The binder covers a surface of short helical stretches and loops, where exposed hydrophobic side chains lie among serines and acidic residues. This surface belongs to a methylated-DNA-[protein]-cysteine S-methyltransferase DNA binding domain-containing protein from a SAR202 cluster bacterium. All structures and binding effects described here come from computed models of the interface, not from measurement.

Target sequence: MINCANKLPNTFEKIYAVVSSIPLGLVMTYSQVALYSGVTNPRLVGNALFKLNENNRNIPWQRVVNSRGRISDRSQEQMKNQKNLLESEGVCFDENDRIDLDIYGV

Starting antibody Fv: VH: QVQLKESGPGLVAPSQSLSITCTVSGFSLTKSYVHWVRQPPGKGLEWLGIIAGRDVTGYDSALMSRLSISKDNSKSQVFLKMNSLQSTDTAMYYCASQFAIPGELYIYWGQGTLVTVSA VL: DVLMTQTPLSLPVSLGDQASISCRSSQISILSGGNNLLEWYLQKPGQSPKLLIYKASKRFSGVPDRFSGSGSGTDFTLKISGVEAEDLGVYYCFQIFESSRTFGGGTQLEIK

The predicted pose of the binder on its target:
């Protein structure tokens, strides 16, 4: 009744606003993004980011990682691209391809 | 050994442009980010901007129309340019780099270079 | 523009006292509910600043446990229990935002 408008566009906009707020050199987990966005399902974060073209320079999608501090499974090319972007932002991966969330996490 | 060293003009006339070079050694500029910070004599620290990877990602909003930050990875150098200098731009100028090794955080500052804006 | 206001500007103490320094942001970020991206630095005379606290409350490696940070949102506090002579200098808070960073104005800690 109060929110009769299409919820999916508003949900994605909340997610994009949170992701856009992640500072350079830092990362968030999917669960953190969901929490700050007021979204109960972290899979919606993945869906919203999947809808972004990798060429969208205004949304730093590369700064979202899983709860283990790892890049989420996807094509090898996409995973390498995300890793290269994060490394160019000063984010360090250990020998197990993990990011220390105590240092780099929001 | 990690080092950052600023090199600047010392004395600059009002309305002219400032160019400062930060030369880094002991770490990869392509895997770090570098801040520019200044401190007017007897006053506090002022953040100016940040560069990481291939692109500048932020400037102080009040100064952004006058600031330009760039780098040359092959020379391990980061550059600060500021136009339309005024006497209030007199300050010690620092570059600083933050990078992490797994399990540790390292922050390194240069010694600073004094720039005086005076006729 | 974001302003970071530190109080007091000058804090004279006796050795062994507790010192408390406040930092307040003029804006609340989108991450304010869990946003603790505030750092504390100490600049001793003639030296570059050194990190003490990150993420509002986490002590940097080698920082004595007499330093503690707290706060969230727009209001942050650094406390020093049992001030020592080596703690003299100017303390700065530093707030991290998405595309910018901002120092507070500084608080000079000095011995009476």

Binder residues are marked HC (heavy chain) or LC (light chain) and numbered sequentially along each chain; unmarked residues belong to the target. Each variant is built on and compared with the baseline, the best design up to that point.

The first variant has histidine in place of LC Leu31 and isoleucine in place of LC Glu98. The leucine, in CDR-L1, packs against target Met28 and Tyr36, while the glutamate, in CDR-L3, rests on Ser21. The variant underperforms in silico and is dropped. No reliable pose emerges, so its contacts are unknown. A polar histidine may suit the methionine and tyrosine less well than leucine does, but the two replacements cannot be separated.

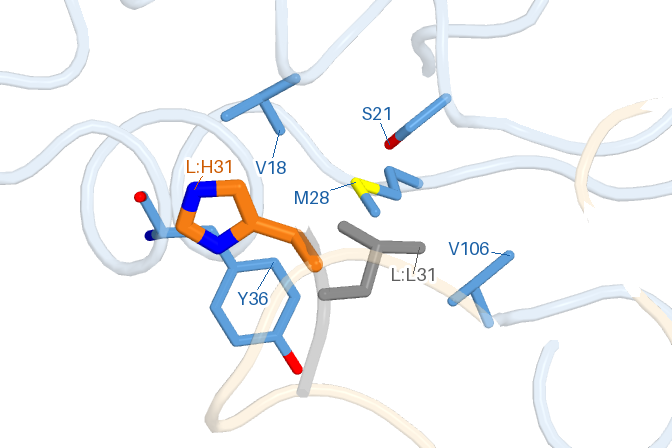
Histidine in place of LC Leu31 near target Met28 and Tyr36, with the old side chain gray, the new one orange and target residues blue. The close-ups each come from a single predicted structure, whose polar contacts are dashed; the text counts only contacts that most of the models share.

Phenylalanine in place of HC Lys31 is paired with tyrosine in place of HC Ala100. The CDR-H1 lysine grazes target Glu87 and Gly90, and the CDR-H3 alanine sits against Tyr104. In silico, the pair underperforms, and the baseline stands. The model cannot place this variant with confidence. Possible causes include the loss of a positive charge near Glu87 and a ring too large for the alanine's space.

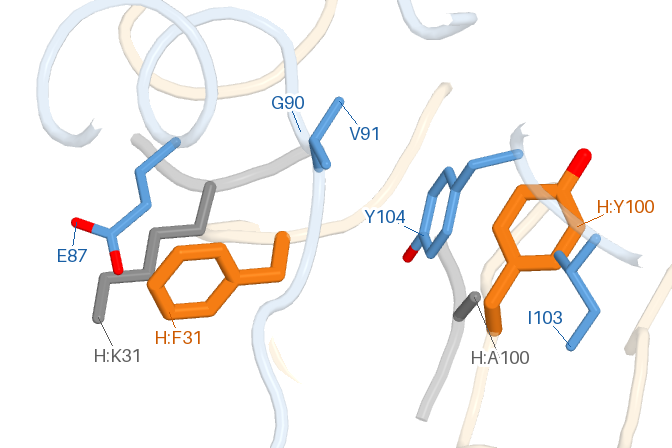
Tyrosine in place of HC Ala100 and phenylalanine in place of HC Lys31, with target Glu87, Gly90, Ile103 and Tyr104.

Another variant carries leucine in place of HC Tyr33 and asparagine in place of LC Gly33. The CDR-H1 tyrosine lies against target Leu24, whereas the CDR-L1 glycine has no consistent contact. This design outperforms the baseline in silico by a wide margin, and both replacements are carried forward. HC Leu33 meets Glu89 as well as Leu24. LC Asn33 forms no lasting contact at this stage, and framework LC Tyr54 loses its hydrogen bond to Asp102. A compact aliphatic side chain may fit beside Leu24 better than a ring, although the asparagine could also contribute by shaping its loop.

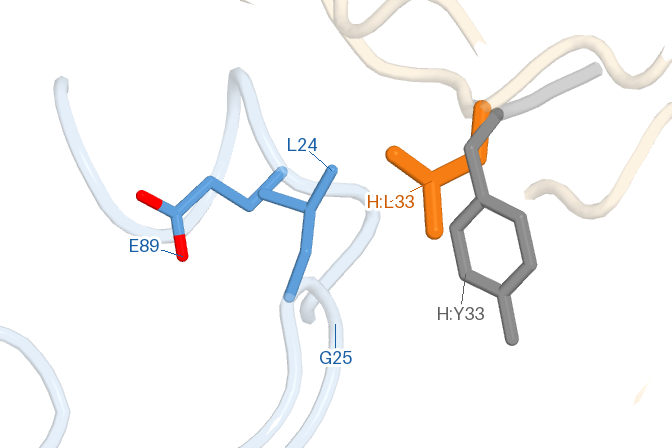
Leucine in place of HC Tyr33, with target Leu24, Gly25 and Glu89.

Glycine in place of HC Ser32 comes with aspartate in place of LC Lys55. The CDR-H1 serine only brushes target Glu87, Ser88 and Gly90. The CDR-L2 lysine hydrogen-bonds to the backbone of Leu101, Asp102 and Gly105. The result underperforms severely in silico and is discarded. It has no dependable pose, but chemistry suggests a reason: aspartate cannot donate hydrogen bonds to backbone carbonyls as lysine does, and it brings a negative charge near Asp102. The glycine may also loosen CDR-H1.

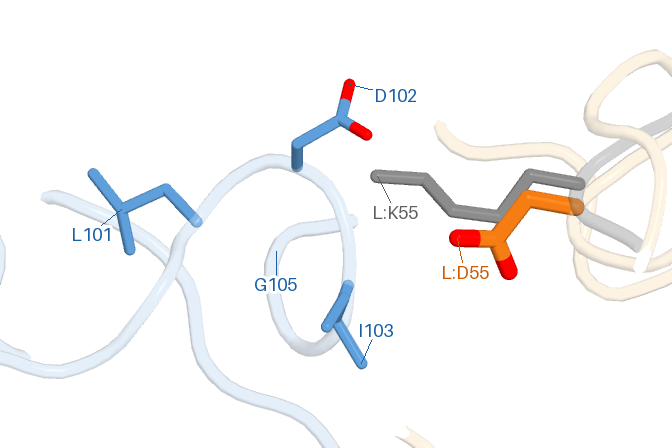
Aspartate in place of LC Lys55, laid onto the baseline's pose, with target Leu101, Asp102, Ile103 and Gly105.

Lysine in place of LC Glu98 reverses the charge of the residue resting on target Ser21. In silico the variant is on a par with the baseline, which is retained. The lysine keeps the Ser21 contact and gains a backbone-to-backbone hydrogen bond with Leu24, with no evident benefit. The sign of the charge appears to matter little here.

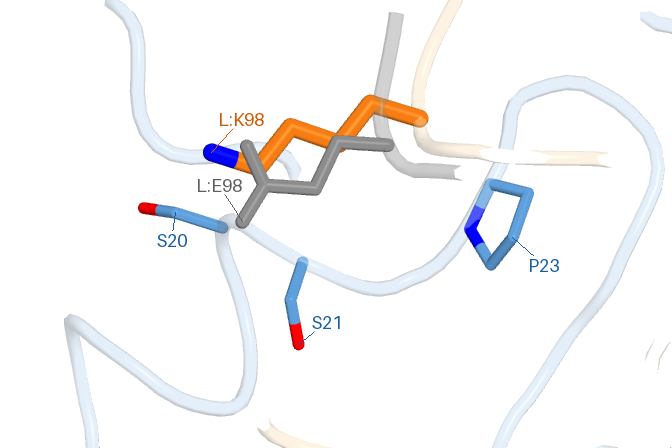
Lysine in place of LC Glu98, with target Ser20, Ser21 and Pro23.

Tyrosine in place of HC Gly53 is combined with threonine in place of HC Ile101. The CDR-H2 glycine forms a main-chain hydrogen bond with the backbone of target Ser88, and the CDR-H3 isoleucine just reaches Cys92. The combination heavily underperforms in silico and is not kept. The hydrogen bond survives, the new ring packs on Ser88, and the threonine stays in marginal contact with Cys92. These contacts do not explain the decline, though a bulky residue may strain a loop that approaches the target so closely.

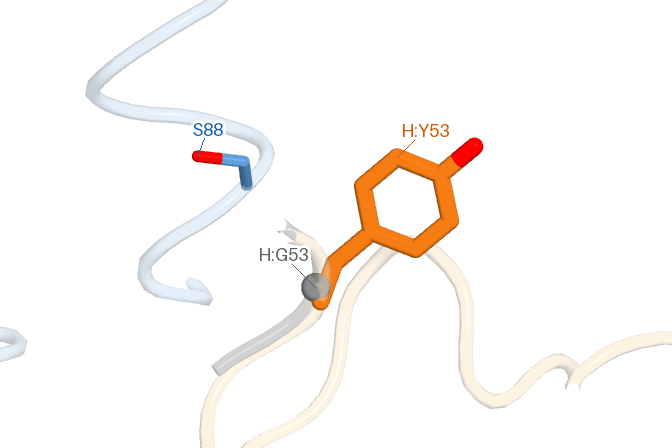
Tyrosine in place of HC Gly53, with target Ser88.

Glutamate in place of HC Gly58 adds a side chain at a CDR-H2 position that has no regular contact with the target. It outperforms the baseline in silico and is adopted. The glutamate makes only slight contact with Leu24. Its methylene groups may help cover that leucine, or losing a glycine may steady the loop; so light a contact does not settle the matter.

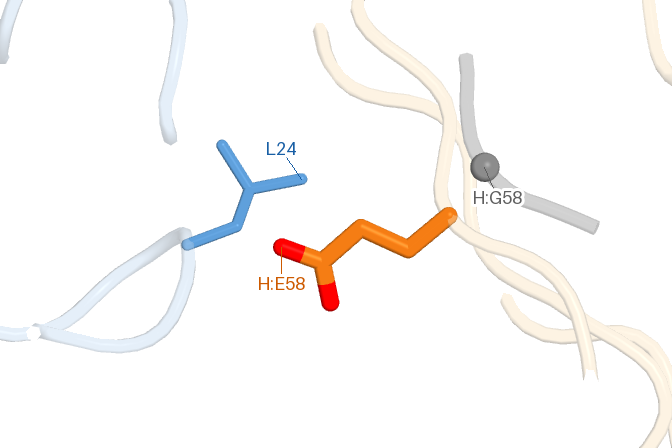
Glutamate in place of HC Gly58, with target Leu24.

Methionine in place of HC Ser32 lengthens a residue that skims target Ser88 and Gly90. The in silico outcome is essentially unchanged, so the serine stays. Methionine does no more than graze Ser88, suggesting that extra hydrophobic bulk finds little to cover from this position.

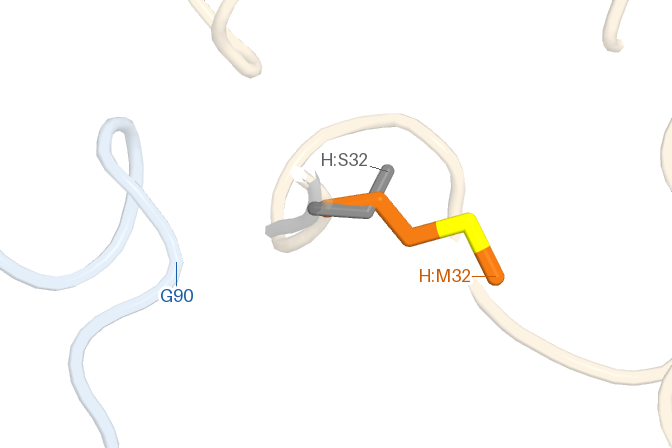
Methionine in place of HC Ser32, with target Gly90.

In CDR-H3, glutamate in place of HC Ile101 accompanies glutamine in place of HC Glu104. The original residues lie at the fringes of target Cys92 and Ile103, respectively. This variant roughly matches the baseline in silico and is set aside. Both contacts remain faint, consistent with peripheral positions that tolerate changes in charge.

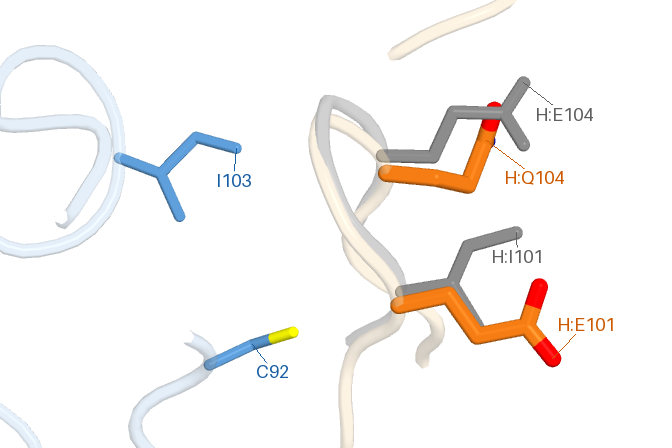
Glutamate in place of HC Ile101 and glutamine in place of HC Glu104, with target Cys92 and Ile103.

Glutamine in place of HC Glu104 appears again, now with glycine in place of LC Glu98. The HC glutamate brushes target Ile103, and the LC glutamate packs against Ser21. Together the replacements outperform the baseline in silico, and both are retained. The glutamine is still peripheral, and the glycine lightly touches Ser21 and Pro23. HC Val56 loses contact with Leu24, as does LC Leu31 with Ser21, so added packing does not account for the gain. Removing negative charge near an acidic surface may help, yet lysine at LC position 98 and the earlier glutamine-bearing pair bring no benefit. Glycine may instead let CDR-L3 settle more comfortably, but neither replacement is tested alone.

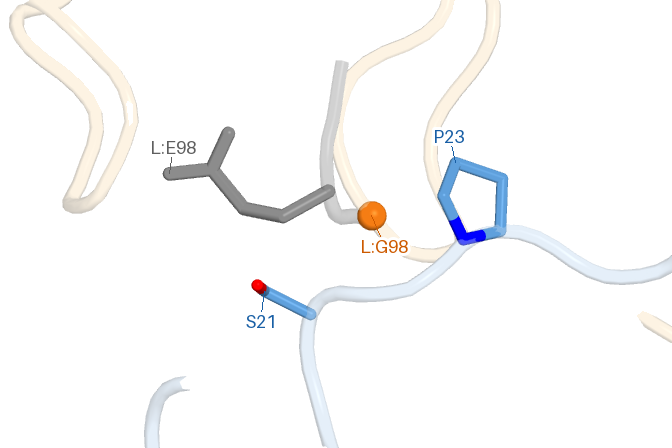
Glycine in place of LC Glu98, with target Ser21 and Pro23.

Glutamine in place of HC Gly53 is tested with histidine in place of LC Lys58. The glycine supplies the backbone hydrogen bond to target Ser88, and the CDR-L2 lysine forms a salt bridge with Asp102. The variant underperforms in silico, leaving the baseline as it is. Glutamine packs on Ser88 without the hydrogen bond, while the shorter, mostly neutral histidine scarcely reaches Asp102. HC Val56 regains Leu24, but HC Ile50 leaves it, and HC Arg54 stops packing on Leu85 and Ser88. Either lost polar interaction could be responsible.

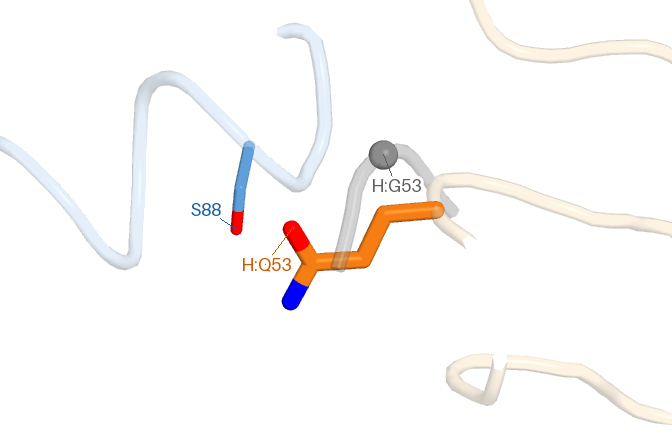
Glutamine in place of HC Gly53, with target Ser88.

Lysine is introduced both in place of HC Leu33, which packs on target Leu24 and Glu89, and in place of LC Ile30, a CDR-L1 residue lying against Ala17 and Val18. In silico this design underperforms by a large margin and is rejected. HC Lys33 turns to Gly25 and hydrogen-bonds to its backbone, while LC Lys30 keeps no stable contact. CDR-H2 rearranges as well: HC Ile50 and HC Ala52 lose Leu24, and HC Gly53 loses its bond to Ser88. HC Val56 moves onto Leu24, and HC Arg54 bonds to the backbone of Asn84 and Ser88. The new hydrogen bonds apparently do not compensate for placing charges at hydrophobic contacts.

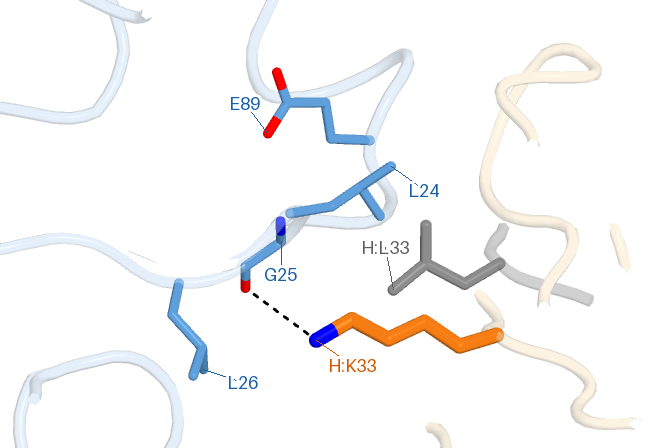
Lysine in place of HC Leu33, with target Leu24, Gly25, Leu26 and Glu89.

Tyrosine in place of HC Leu33 restores the starting residue, alongside leucine in place of LC Ile96. The HC leucine contacts target Leu24 and Glu89, and the CDR-L3 isoleucine packs on Pro23. The variant strongly underperforms in silico, and neither replacement is kept. Tyrosine holds Leu24 but not Glu89, and HC Ile50 disengages from Leu24. LC Leu96 preserves the Pro23 contact, while LC Phe97 and LC Gly98 gain contacts with Ser21. The result supports a preference for leucine at HC position 33, though the LC replacement may share the cost.

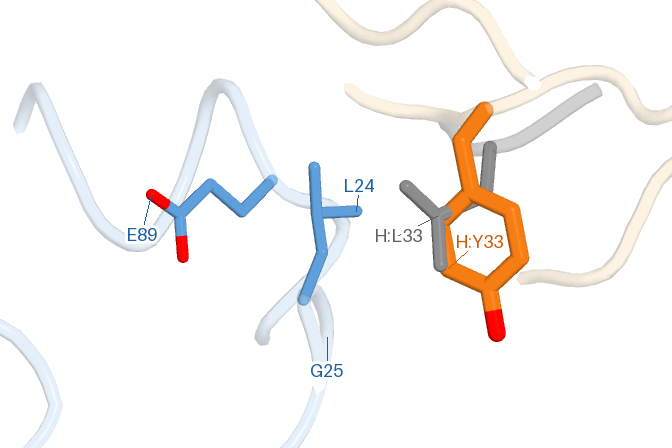
Tyrosine in place of HC Leu33, with target Leu24, Gly25 and Glu89.

Valine in place of HC Gly53 alters only the residue whose backbone pairs with target Ser88. This single replacement is enough for the variant to underperform sharply in silico, and glycine remains. The hydrogen bond persists and valine packs on Gly90, with further contacts gained by HC Ala52, HC Arg54 and HC Val56. However, HC Leu33 loses Leu24 and Glu89, and HC Ile50 also loses Leu24. Since the tyrosine and glutamine variants also fall behind, this position probably lacks the room or backbone freedom to take such side chains without disturbing the fit.

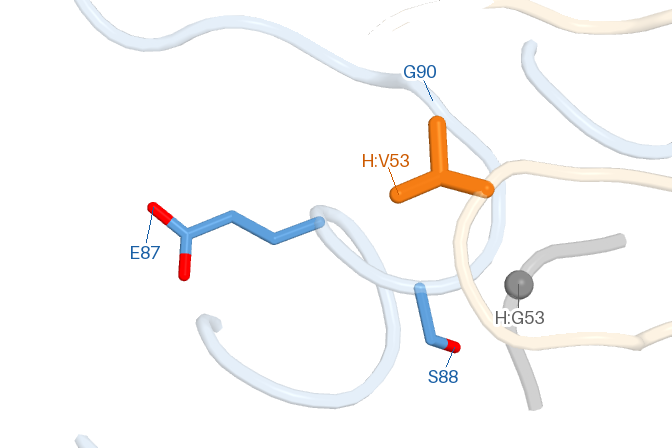
Valine in place of HC Gly53, with target Glu87, Ser88 and Gly90.

Asparagine in place of HC Arg54 is joined by methionine in place of LC Gly34. The CDR-H2 arginine packs on target Leu85 and Ser88, hydrogen-bonds to Ser88 and forms a salt bridge with Glu89, but lies near the like-charged Arg63. The CDR-L1 glycine only grazes Tyr36. The pair outperforms the baseline in silico and is adopted. Asparagine keeps the packing and hydrogen bond with Ser88, giving up Leu85 and the salt bridge along with the close approach to Arg63. Methionine spreads across Ser21, Met28, Tyr36 and Val106, taking over the Met28 contact from LC Leu31. Filling this largely hydrophobic patch and relieving repulsion are both plausible sources of the gain.

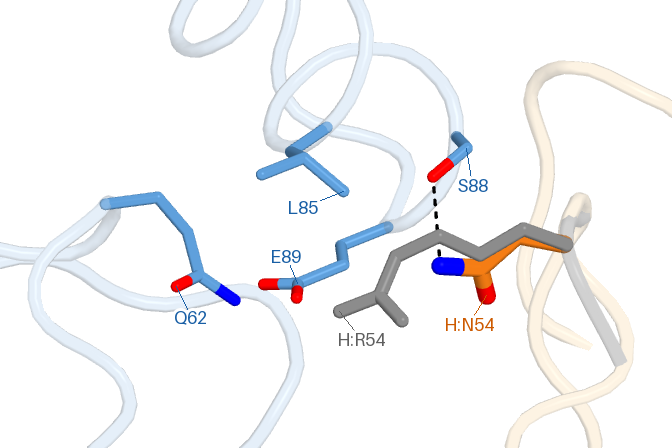
Asparagine in place of HC Arg54, with target Gln62, Leu85, Ser88 and Glu89.

This variant is the best overall and far outperforms the starting design in silico. It carries HC Leu33, HC Asn54, HC Glu58 and HC Gln104, together with LC Asn33, LC Met34 and LC Gly98.

Final sequence: VH: QVQLKESGPGLVAPSQSLSITCTVSGFSLTKSLVHWVRQPPGKGLEWLGIIAGNDVTEYDSALMSRLSISKDNSKSQVFLKMNSLQSTDTAMYYCASQFAIPGQLYIYWGQGTLVTVSA VL: DVLMTQTPLSLPVSLGDQASISCRSSQISILSNMNNLLEWYLQKPGQSPKLLIYKASKRFSGVPDRFSGSGSGTDFTLKISGVEAEDLGVYYCFQIFGSSRTFGGGTQLEIK

In its confidently modelled interface, HC Glu58 packs on target Leu24, LC Asn33 hydrogen-bonds to Tyr36, and HC Lys31 forms a salt bridge with Glu87.

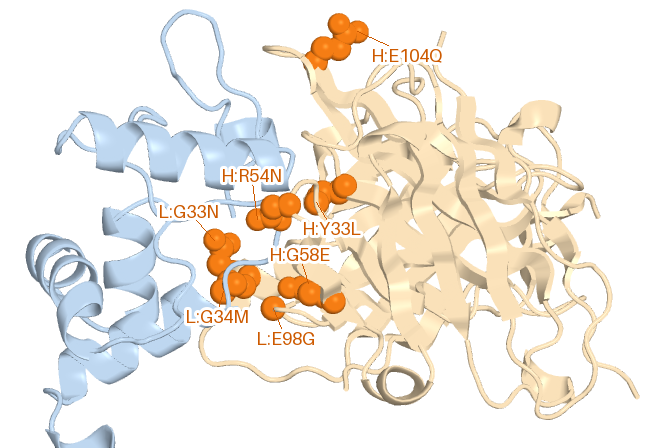
The final complex, with the target pale blue, the binder pale orange and side chains that differ from the start as orange spheres.

For this target, the predictions favor aliphatic packing around the loop containing Pro23 and Leu24. HC Leu33, HC Ile50, HC Ala52 and the stem of HC Glu58 surround Leu24, LC Arg101 hydrogen-bonds to its backbone, and LC Leu37 and LC Ile96 cover Pro23. The neighboring patch of Met28, Tyr36 and Val106 takes the flexible, hydrophobic LC Met34, with LC Leu31 alongside on Val18 and Tyr36. In CDR-H3, HC Pro102 rests on Cys92 and Asp94, and HC Leu105 on Ile103.

At the polar sites, the models favor glycine at HC position 53 and a neutral hydrogen-bonding residue at HC position 54, both facing Ser88. They also favor keeping LC Lys55 at the backbone around Asp102, LC Lys58 at its carboxylate and HC Lys31 beside Glu87. The clearest feature to avoid is a bulky or branched side chain at HC position 53. Paired replacements also argue against lysine or tyrosine at HC position 33, polar residues at LC positions 30 and 31, a large ring at HC position 100, and an acid at LC position 55.